Mutating a nanobody against a bacterial cyclophilin-like protein

The target is a cyclophilin-like domain-containing protein from bacteria.

Target sequence: MKIKISIEGGDVLTATMEDNSAARDFVSLLPITLEMNDFAGTEKAAGSLPKNLSTEDAPQGHKPEAGDLAHYAPWNNLAAFYKADKYAGGLVLLGRIDGDPSALDIAYSITVTIEQLN

Starting nanobody, numbered sequentially along the chain: QVQLQESGGGLVQPGGSLRLSCAASGRTEGNYIMGWFRQAPGKGREFVASIIWNGGWSDYTDSVKGRFTISRDNAKNTMYLQMNNLKPEDTATYYCARSEPKYLRRDESDYDHWGQGTQVTVSS

This is the structural model for those sequences.
């Protein structure tokens, strides 16, 4: 399963989604437009998603790598990592950005429209 | 300023149980992370469990999963660690810790405030 991430006024990225409950629930919300803020210099993070994602099959947490598209269950958000970060309990991998995530490595907030490809 | 005080440590036989408490005073409003770490003699301080104060999400190191339960009582500003089926390798000084509201972390360097520690000894 692939998705398209269109940055308003900027690049278009694609991502390949994981086969897990949270990723399937996230895809069911598409198309969606999100304002994503820079967080900690490692990721862009949105505010709360319109509904909770199932984490029934998720590991307890995840150590994010550059390119990871993840859900932080405690805040019910979407996070797109352009740099690696430490392990976080409650972080669930949703998918991975295809290729270089560096388009996200900017200090200001962006608006993205995310949609299913195909 | 946050002040943290552990209690409830002691000597227990293998298979036994203890309940640790961590009373917090000072800035207690908002959402923050509380954790338990332990340090055996001659070893570094290692992660045991953590919890997001509001919301109740928790994380555990693998060796205690299923045996230890972290919880909190918001009204008393107190975190607990229920330790069941204790083993000699659980012997350590147990510390409570607190960090600003962010990701549930396992590294001691991510925690800003620490208690004095309480001794847990598991021996025949």
């Amino acid at each position: 399963m692939k998705i398209k991430i269109s940055i308003e006024g900027g690049d278009v990225l694609t991502a390949t989604m994981e086969d897990n409950s949270a990723a399937r629930d996230f895809v069911s919300l598409l198309p969606i437009t999100l304002e994503m803020n820079d967080f900690a210099g490692t990721e862009k993070a949105a505010g709360s998603l319109p509904k909770n994602l199932s984490t029934e099959d998720a590991p307890q947490g995840h150590k994010p790598e550059a390119g990871d598209l993840a859900h932080y269950a405690p805040w019910n958000n979407l996070a797109a990592f352009y740099k690696a970060d430490k392990y976080a309990g409650g972080l669930v991998l949703l998918g991975r950005i295809d290729g270089d995530p560096s388009a996200l490595d900017i200090a200001y907030s962006i608006t993205v429209t995310i949609e299913q490809l195909n | 300023q946050v002040q943290l005080q552990e209690s409830g440590g002691g000597l227990v036989q293998p298979g036994g149980s203890l309940r640790l408490s961590c009373a917090a005073s000072g800035r207690t409003e908002g959402n923050y992370i509380m954790g338990w770490f332990r340090q055996a003699p001659g070893k570094g301080r290692e992660f045991v469990a953590s919890i997001i104060w509001n919301g109740g999400w928790s994380d555990y190191t693998d060796s205690v999963k299923g045996r230890f339960t972290i919880s909190r009582d918001n009204a008393k500003n107190t975190m607990y660690l229920q330790m069941n089926n204790l083993k000699p390798e659980d012997t350590a000084t147990y510390y409570c810790a607190r960090s600003e509201p962010k990701y549930l972390r396992r590294d001691e360097s991510d925690y800003d405030h620490w208690g004095q520690g309480t001794q847990v000894t598991v021996s025949s």

All structures and outcomes here are computed, not measured by experiment.

1. Taken alone, the K102→Y variant may well bind far more tightly than the starting design, according to the prediction. The lysine, in the binder's CDR3, offers only a backbone hydrogen bond to target Y72. Tyrosine keeps that bond, settles against target F39, Y72 and W75, and hydrogen bonds to target N77. A ring tipped with a hydroxyl seems well matched to this aromatic patch with its polar edge. The mutation is carried forward.

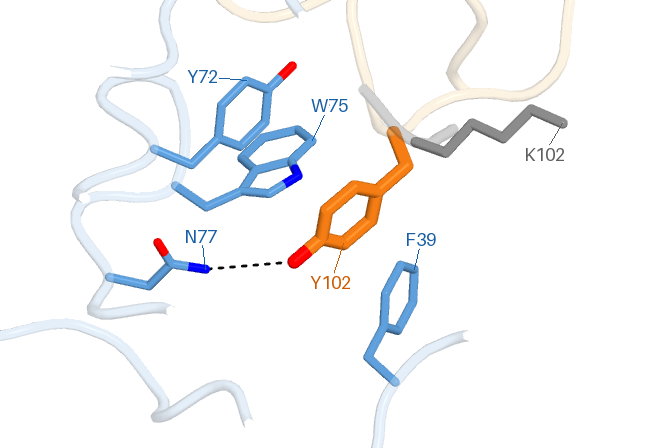
K102→Y beside target F39, Y72, W75 and N77, with the old side chain in gray, the new one in orange and the target's residues in blue. Each close-up shows one of several predicted models, with close polar atoms joined by dashes; the text counts only contacts that most of the models share.

2. In the R105→Y + D107→Q variant, the binder's predicted hold on the target is weaker than that of the best design so far. In CDR3, R105 forms a salt bridge with target D85 and hydrogen bonds to the backbone of target K86 and Y87. Tyrosine trades these for packing against target K86 and A88, while binder residue 107 only grazes K86 before and after. The lost polar bonds may outweigh the gains, which include new contacts from binder D59 and Y103, but neither mutation is tested separately. The pair is dropped.

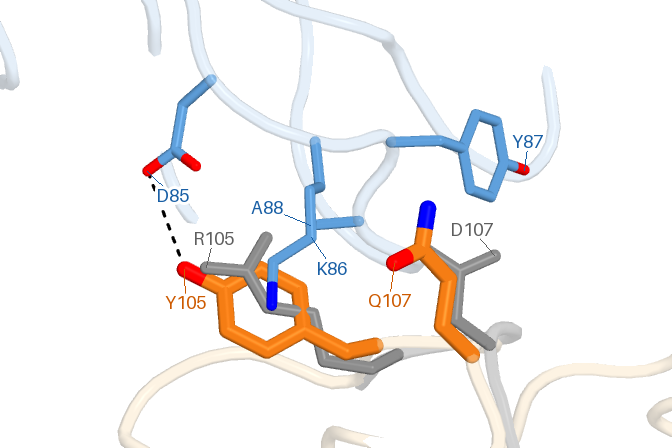
R105→Y + D107→Q beside target D85, K86, Y87 and A88.

3. In our computational screen, I52→Y + R105→Y + D107→Q is predicted to weaken binding greatly. This design repeats the previous pair and enlarges the CDR2 isoleucine that rests on target P74. No reliable bound arrangement emerges, so there are no new contacts to explain the loss or to pin it on one mutation. The best design so far still carries only K102→Y.

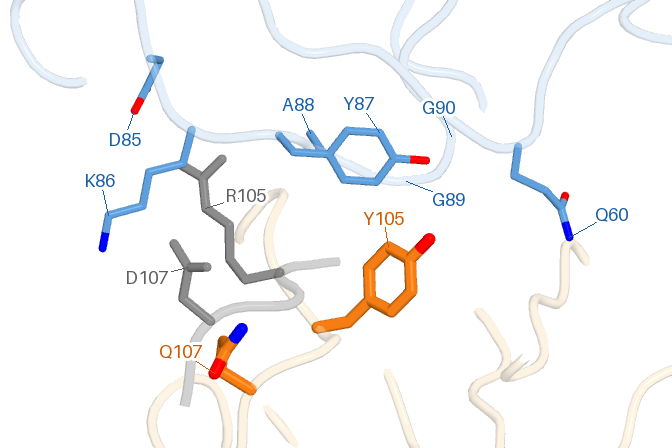
The R105→Y + D107→Q mutations of this design, with target Q60 and the stretch from D85 to G90.

4. The W57→Y + D107→Q variant is expected to bind far less tightly than the best design so far. W57, in CDR2, covers target A73, P74 and G90, small loop residues that a broad ring can lie against. The variant cannot be placed on the target with confidence, which leaves open whether the smaller ring or the lost charge matters more. D107→Q is common to all the losses up to here, a reason for suspicion but no proof. Neither mutation is kept.

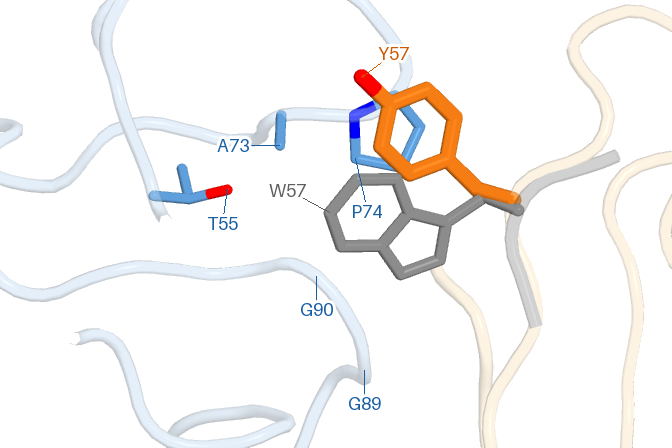
W57→Y beside target T55, A73, P74, G89 and G90.

5. With P101→A + R105→Y, the binder's modelled hold on the target is stronger. In CDR3, P101 only brushes target W75, and alanine makes no lasting contact. Y105 gives up the arginine's salt bridge and its bonds to the target backbone, but here it hydrogen bonds to target D85 as well as lying against K86 and A88. Elsewhere, binder N31 meets target W75, binder Y103 leans on target E43, and binder D107 forms a salt bridge with target K86. Removing the proline may let the loop settle differently, and keeping D107 may also separate this result from design 2. Both mutations are carried forward alongside K102→Y.

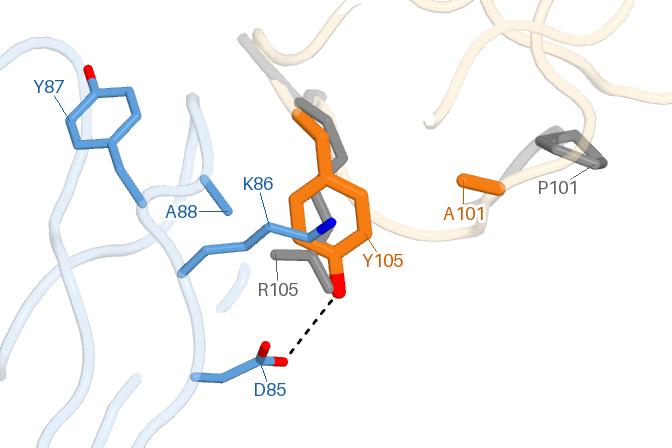
P101→A + R105→Y, with target D85, K86, Y87 and A88.

6. The screen predicts that Y102→P + L104→V + Y105→F weakens binding severely. These CDR3 mutations remove the ring that sits in the target's aromatic patch, alter the leucine whose backbone bonds to target Y72 and G89, and strip the hydroxyl from the residue bonded to target D85. Proline also restricts the backbone. Any of these could hurt, and without a dependable model of the complex they cannot be separated. Design 5 remains the best design so far.

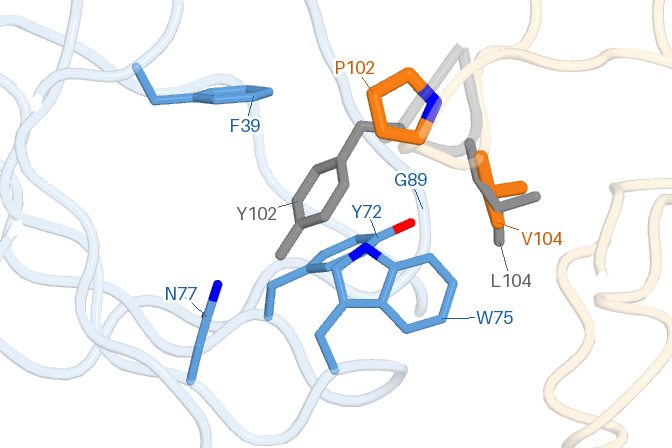
Y102→P + L104→V beside target F39, Y72, W75, N77 and G89.

7. Taken alone, the Y102→K reversion is predicted to bind less tightly than the best design so far. Lysine keeps the backbone hydrogen bond to target Y72 and lies along target F39 and W75. However, the packing against target Y72 and the bond to target N77 disappear, as does the contact between binder N31 and target W75. In agreement with design 1, a flexible chain appears to fill this patch less well than a ring. Y102 stays.

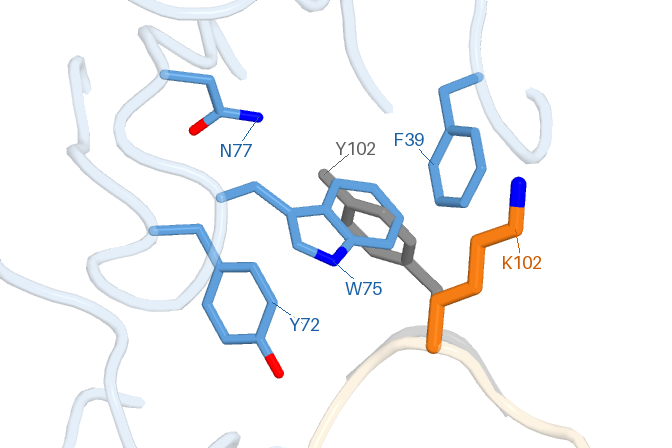
Y102→K beside target F39, Y72, W75 and N77.

8. In the Y103→S variant, the computed hold on the target is far weaker. This CDR3 tyrosine nestles among target F39, E43, Y72 and A88 and hydrogen bonds to E43. The serine variant has no well-defined position on the target. Serine retains a hydroxyl, but it is probably too short to reach the glutamate or fill the space the ring leaves. Since nothing else changes, the loss belongs to this position, and Y103 is retained.

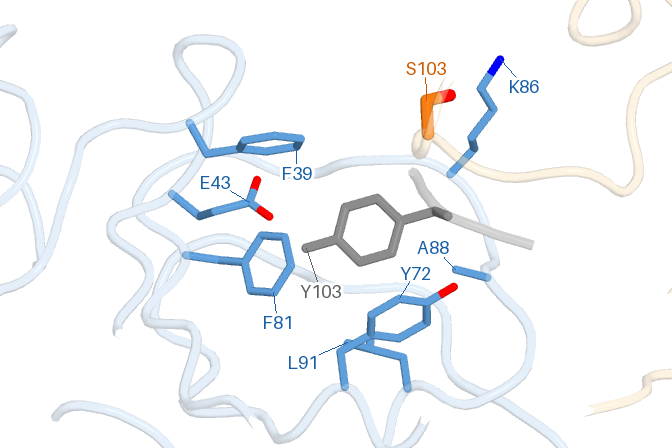
Y103→S laid onto the earlier design's pose, with target F39, E43, Y72, F81, K86, A88 and L91.

9. In our screen, Y102→M + L104→S is predicted to weaken binding sharply. Methionine is hydrophobic but lacks the ring and hydroxyl that Y102 brings to target F39, Y72, W75 and N77. Serine removes most of the leucine side chain beside target G89. The modelled complex is too uncertain to show what replaces these contacts or which mutation costs more, and both are discarded.

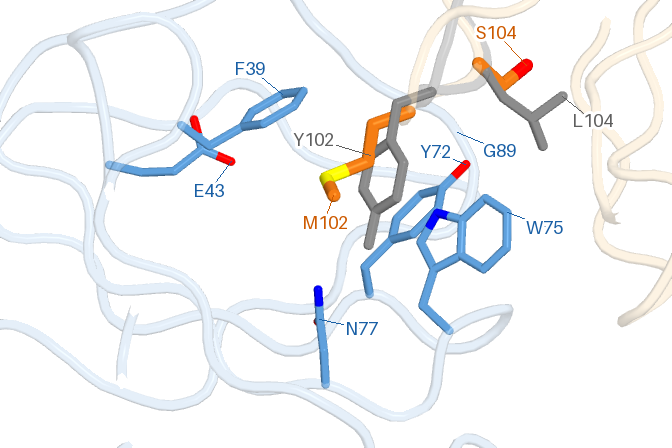
Y102→M + L104→S beside target F39, E43, Y72, W75, N77 and G89.

10. On its own, W57→S gives a design expected to bind much less tightly than the best design so far. In that design the CDR2 tryptophan spreads across target T55, A73, P74 and G90. Serine could cover little of this surface, and no convincing bound structure is found for it. The likely lesson is that position 57 needs a substantial side chain against these loops. The mutation is dropped.

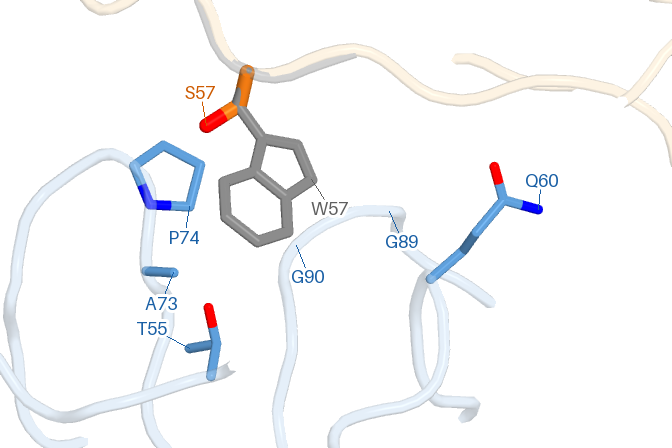
W57→S laid onto the earlier design's pose, with target T55, Q60, A73, P74, G89 and G90.

11. In the Y105→M + D110→N variant, the binder's predicted grip is much weaker. Both CDR3 residues engage the same target loop: Y105 bonds to D85 and rests on K86 and A88, while D110 pairs its charge with K86. Methionine has no hydroxyl and asparagine no charge, so the pair plausibly loosens the polar attachment to that loop. This is inferred from the old contacts alone, because the new placement is unreliable. Neither mutation is kept.

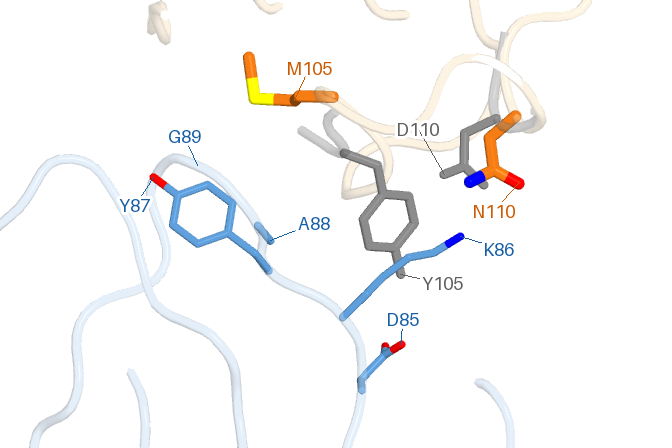
Y105→M + D110→N laid onto the earlier design's pose, with target D85 through G89.

12. Computationally, Y103→K + L104→H is predicted to weaken binding greatly. One might imagine lysine pairing with target E43, but it gives up the ring that fits between target F39, Y72 and A88. Histidine, meanwhile, puts a polar ring where the binder runs close to target G89. There is no trustworthy complex in which to look for compensating contacts, and design 5 remains the best design so far.

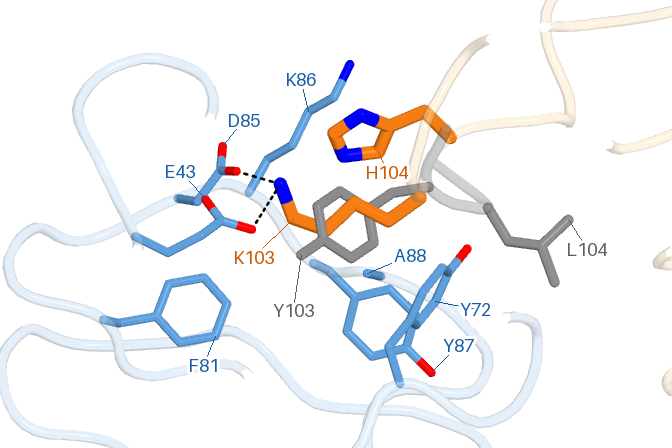
Y103→K + L104→H beside target E43, Y72, F81 and D85 through A88.

13. Taken alone, the L104→H variant may well bind far less tightly than the best design so far, the calculation suggests. L104 hydrogen bonds to target Y72 and G89 through its backbone, which histidine could in principle do too. Yet the variant finds no settled way to sit on the target. The leucine also fits against G89, so its shape and hydrophobicity may be what holds that backbone in place. L104 stays.

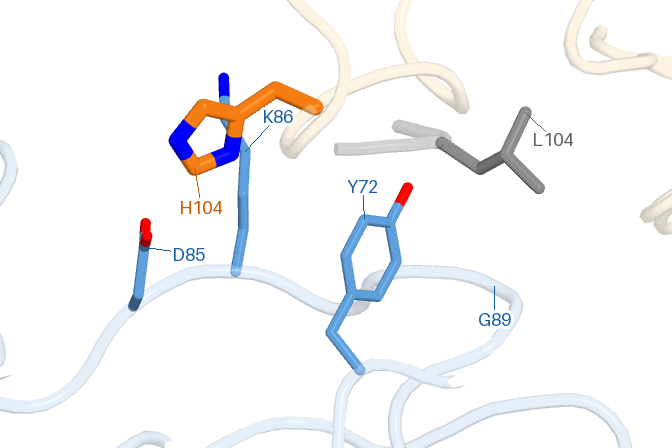
L104→H laid onto the earlier design's pose, with target Y72, D85, K86 and G89.

14. With I52→F + W57→F + Y102→R, the modelled hold on the target is weaker. In CDR2, F52 keeps target P74 and adds Y72, while F57 keeps target A73 and P74 but loses T55 and G90. In CDR3, R102 still touches target F39 and gains a salt bridge to E43 and a backbone hydrogen bond to W75, at the price of the tyrosine's other contacts. Binder N31 and Y103 also lose their packing on target W75 and F39, respectively, and binder Y105 loses its bond to target D85. The gains, including a bond from binder K65 to target Q60, apparently do not cover these losses. No single mutation can be blamed, and all are dropped.

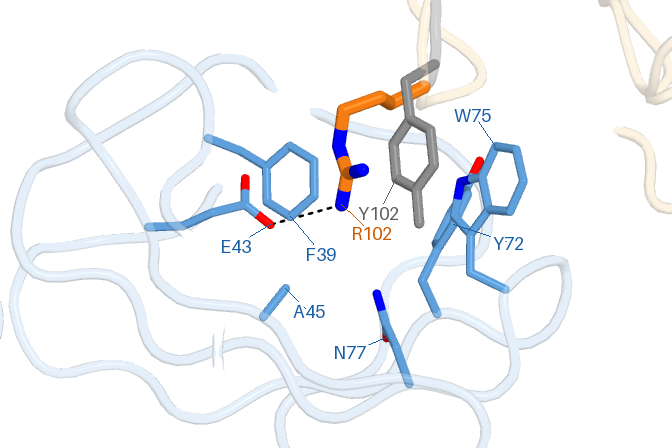
Y102→R beside target F39, E43, A45, Y72, W75 and N77.

15. In our computational screen, I52→Y + W57→Y + S109→D is predicted to strengthen binding. Where isoleucine meets only target P74, Y52 lies against Y72, P74 and W75 and hydrogen bonds to Y72. Y57 preserves the tryptophan's contacts with target A73, P74 and G90, though not T55. Residue 109, in CDR3, has no persistent target contact in either form, so the contacts do not explain any part it plays. Framework K65 gains a hydrogen bond to target Q60, while binder Y102 loses its backbone bond to target Y72 and binder D107 its salt bridge to target K86. The new tyrosines each appeared in a poor design earlier, 3 or 4, both times with D107→Q, so a failed combination need not condemn its members. All three mutations are carried forward.

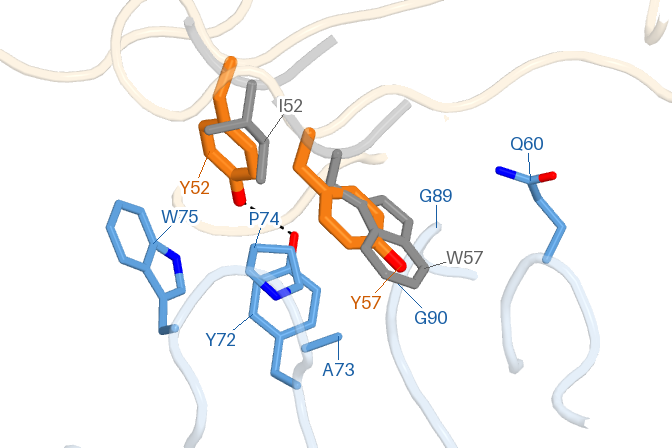
I52→Y + W57→Y beside target Q60, Y72, A73, P74, W75, G89 and G90.

16. By itself, L104→V gives a design predicted to bind far less tightly than the best design so far, now design 15. Valine is still hydrophobic, but it is shorter and branches next to the backbone, which could disturb the close approach and hydrogen bonds to target Y72 and G89. The predicted structure is too uncertain to confirm this. Together with the histidine result, it suggests that this CDR3 position needs leucine's shape as well as its greasiness. L104 is retained.

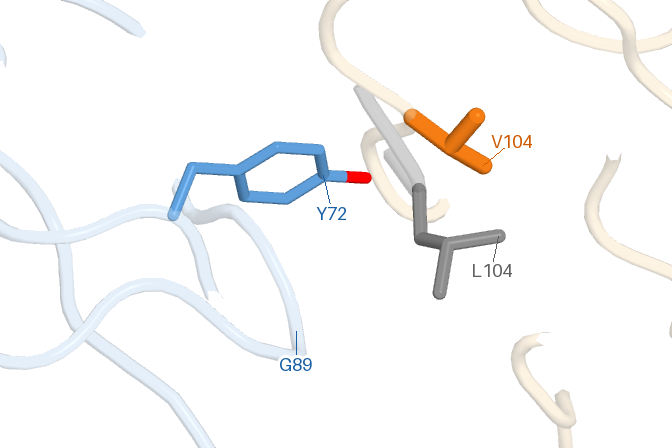
L104→V beside target Y72 and G89.

17. In the Y52→M variant, the binder's predicted hold on the target is weaker. Methionine still reaches target Y72 and P74 from CDR2, but it loses the hydrogen bond to Y72 and the contact with W75. Binder Y102 recovers its backbone bond to target Y72, which apparently does not make up the difference. This isolated change supports a contribution from the tyrosine at 52, and Y52 stays.

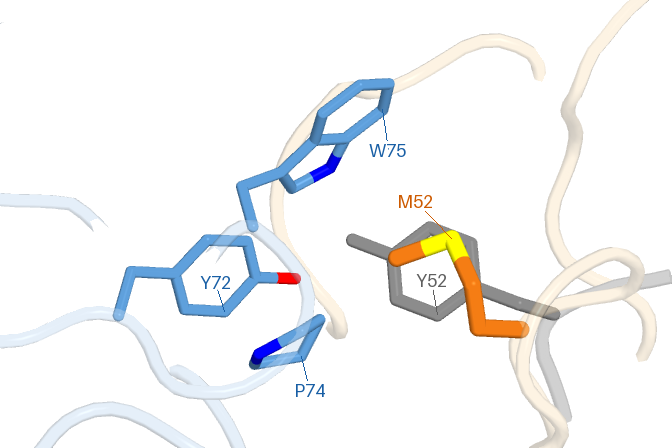
Y52→M beside target Y72, P74 and W75.

The best design overall is design 15, which carries I52→Y + W57→Y + P101→A + K102→Y + R105→Y + S109→D. It is predicted to bind far better than the starting nanobody, and its interface is modelled with confidence.

Final sequence: QVQLQESGGGLVQPGGSLRLSCAASGRTEGNYIMGWFRQAPGKGREFVASIYWNGGYSDYTDSVKGRFTISRDNAKNTMYLQMNNLKPEDTATYYCARSEAYYLYRDEDDYDHWGQGTQVTVSS

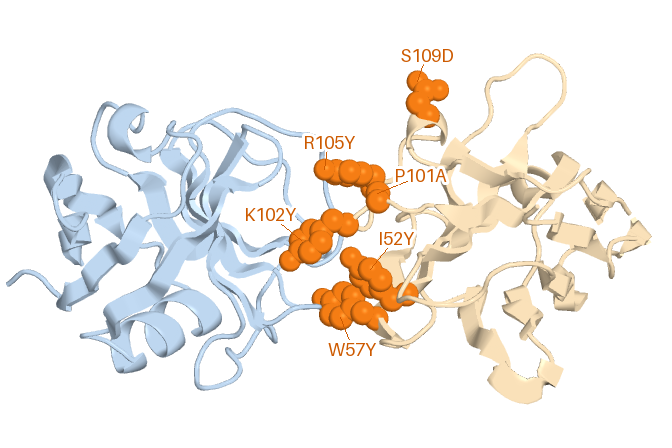
The whole final complex, with the target in pale blue, the binder in pale orange and the side chains that differ from the start as orange spheres.

Against this target, the predictions favor an interface built around binder residues 102 to 104. Tyrosine at 102 does better than lysine against target F39, Y72 and W75 and can bond to N77. Tyrosine at 103 combines packing with a bond to target E43, and leucine at 104 presents its backbone to target Y72 and G89. In CDR2, the predictions favor tyrosine at 52, reaching target Y72, P74 and W75, and a large aromatic residue at 57 over target A73, P74 and G90, where tryptophan and tyrosine each serve in a leading design.

Around this core, the favored design keeps polar partners for the target's loops: binder Y105 for D85, R106 for Y87, D110 for K86, and S58, D59 and K65 for Q60. Their separate contributions are untested, as are those of binder A101 and D109. The clearest things to avoid are serine at 57 or 103 and replacing L104, even with valine, followed by lysine at 102 and methionine at 52. Neutralizing binder D107 or D110 also accompanies weaker predicted binding, though that evidence comes only from combined mutations.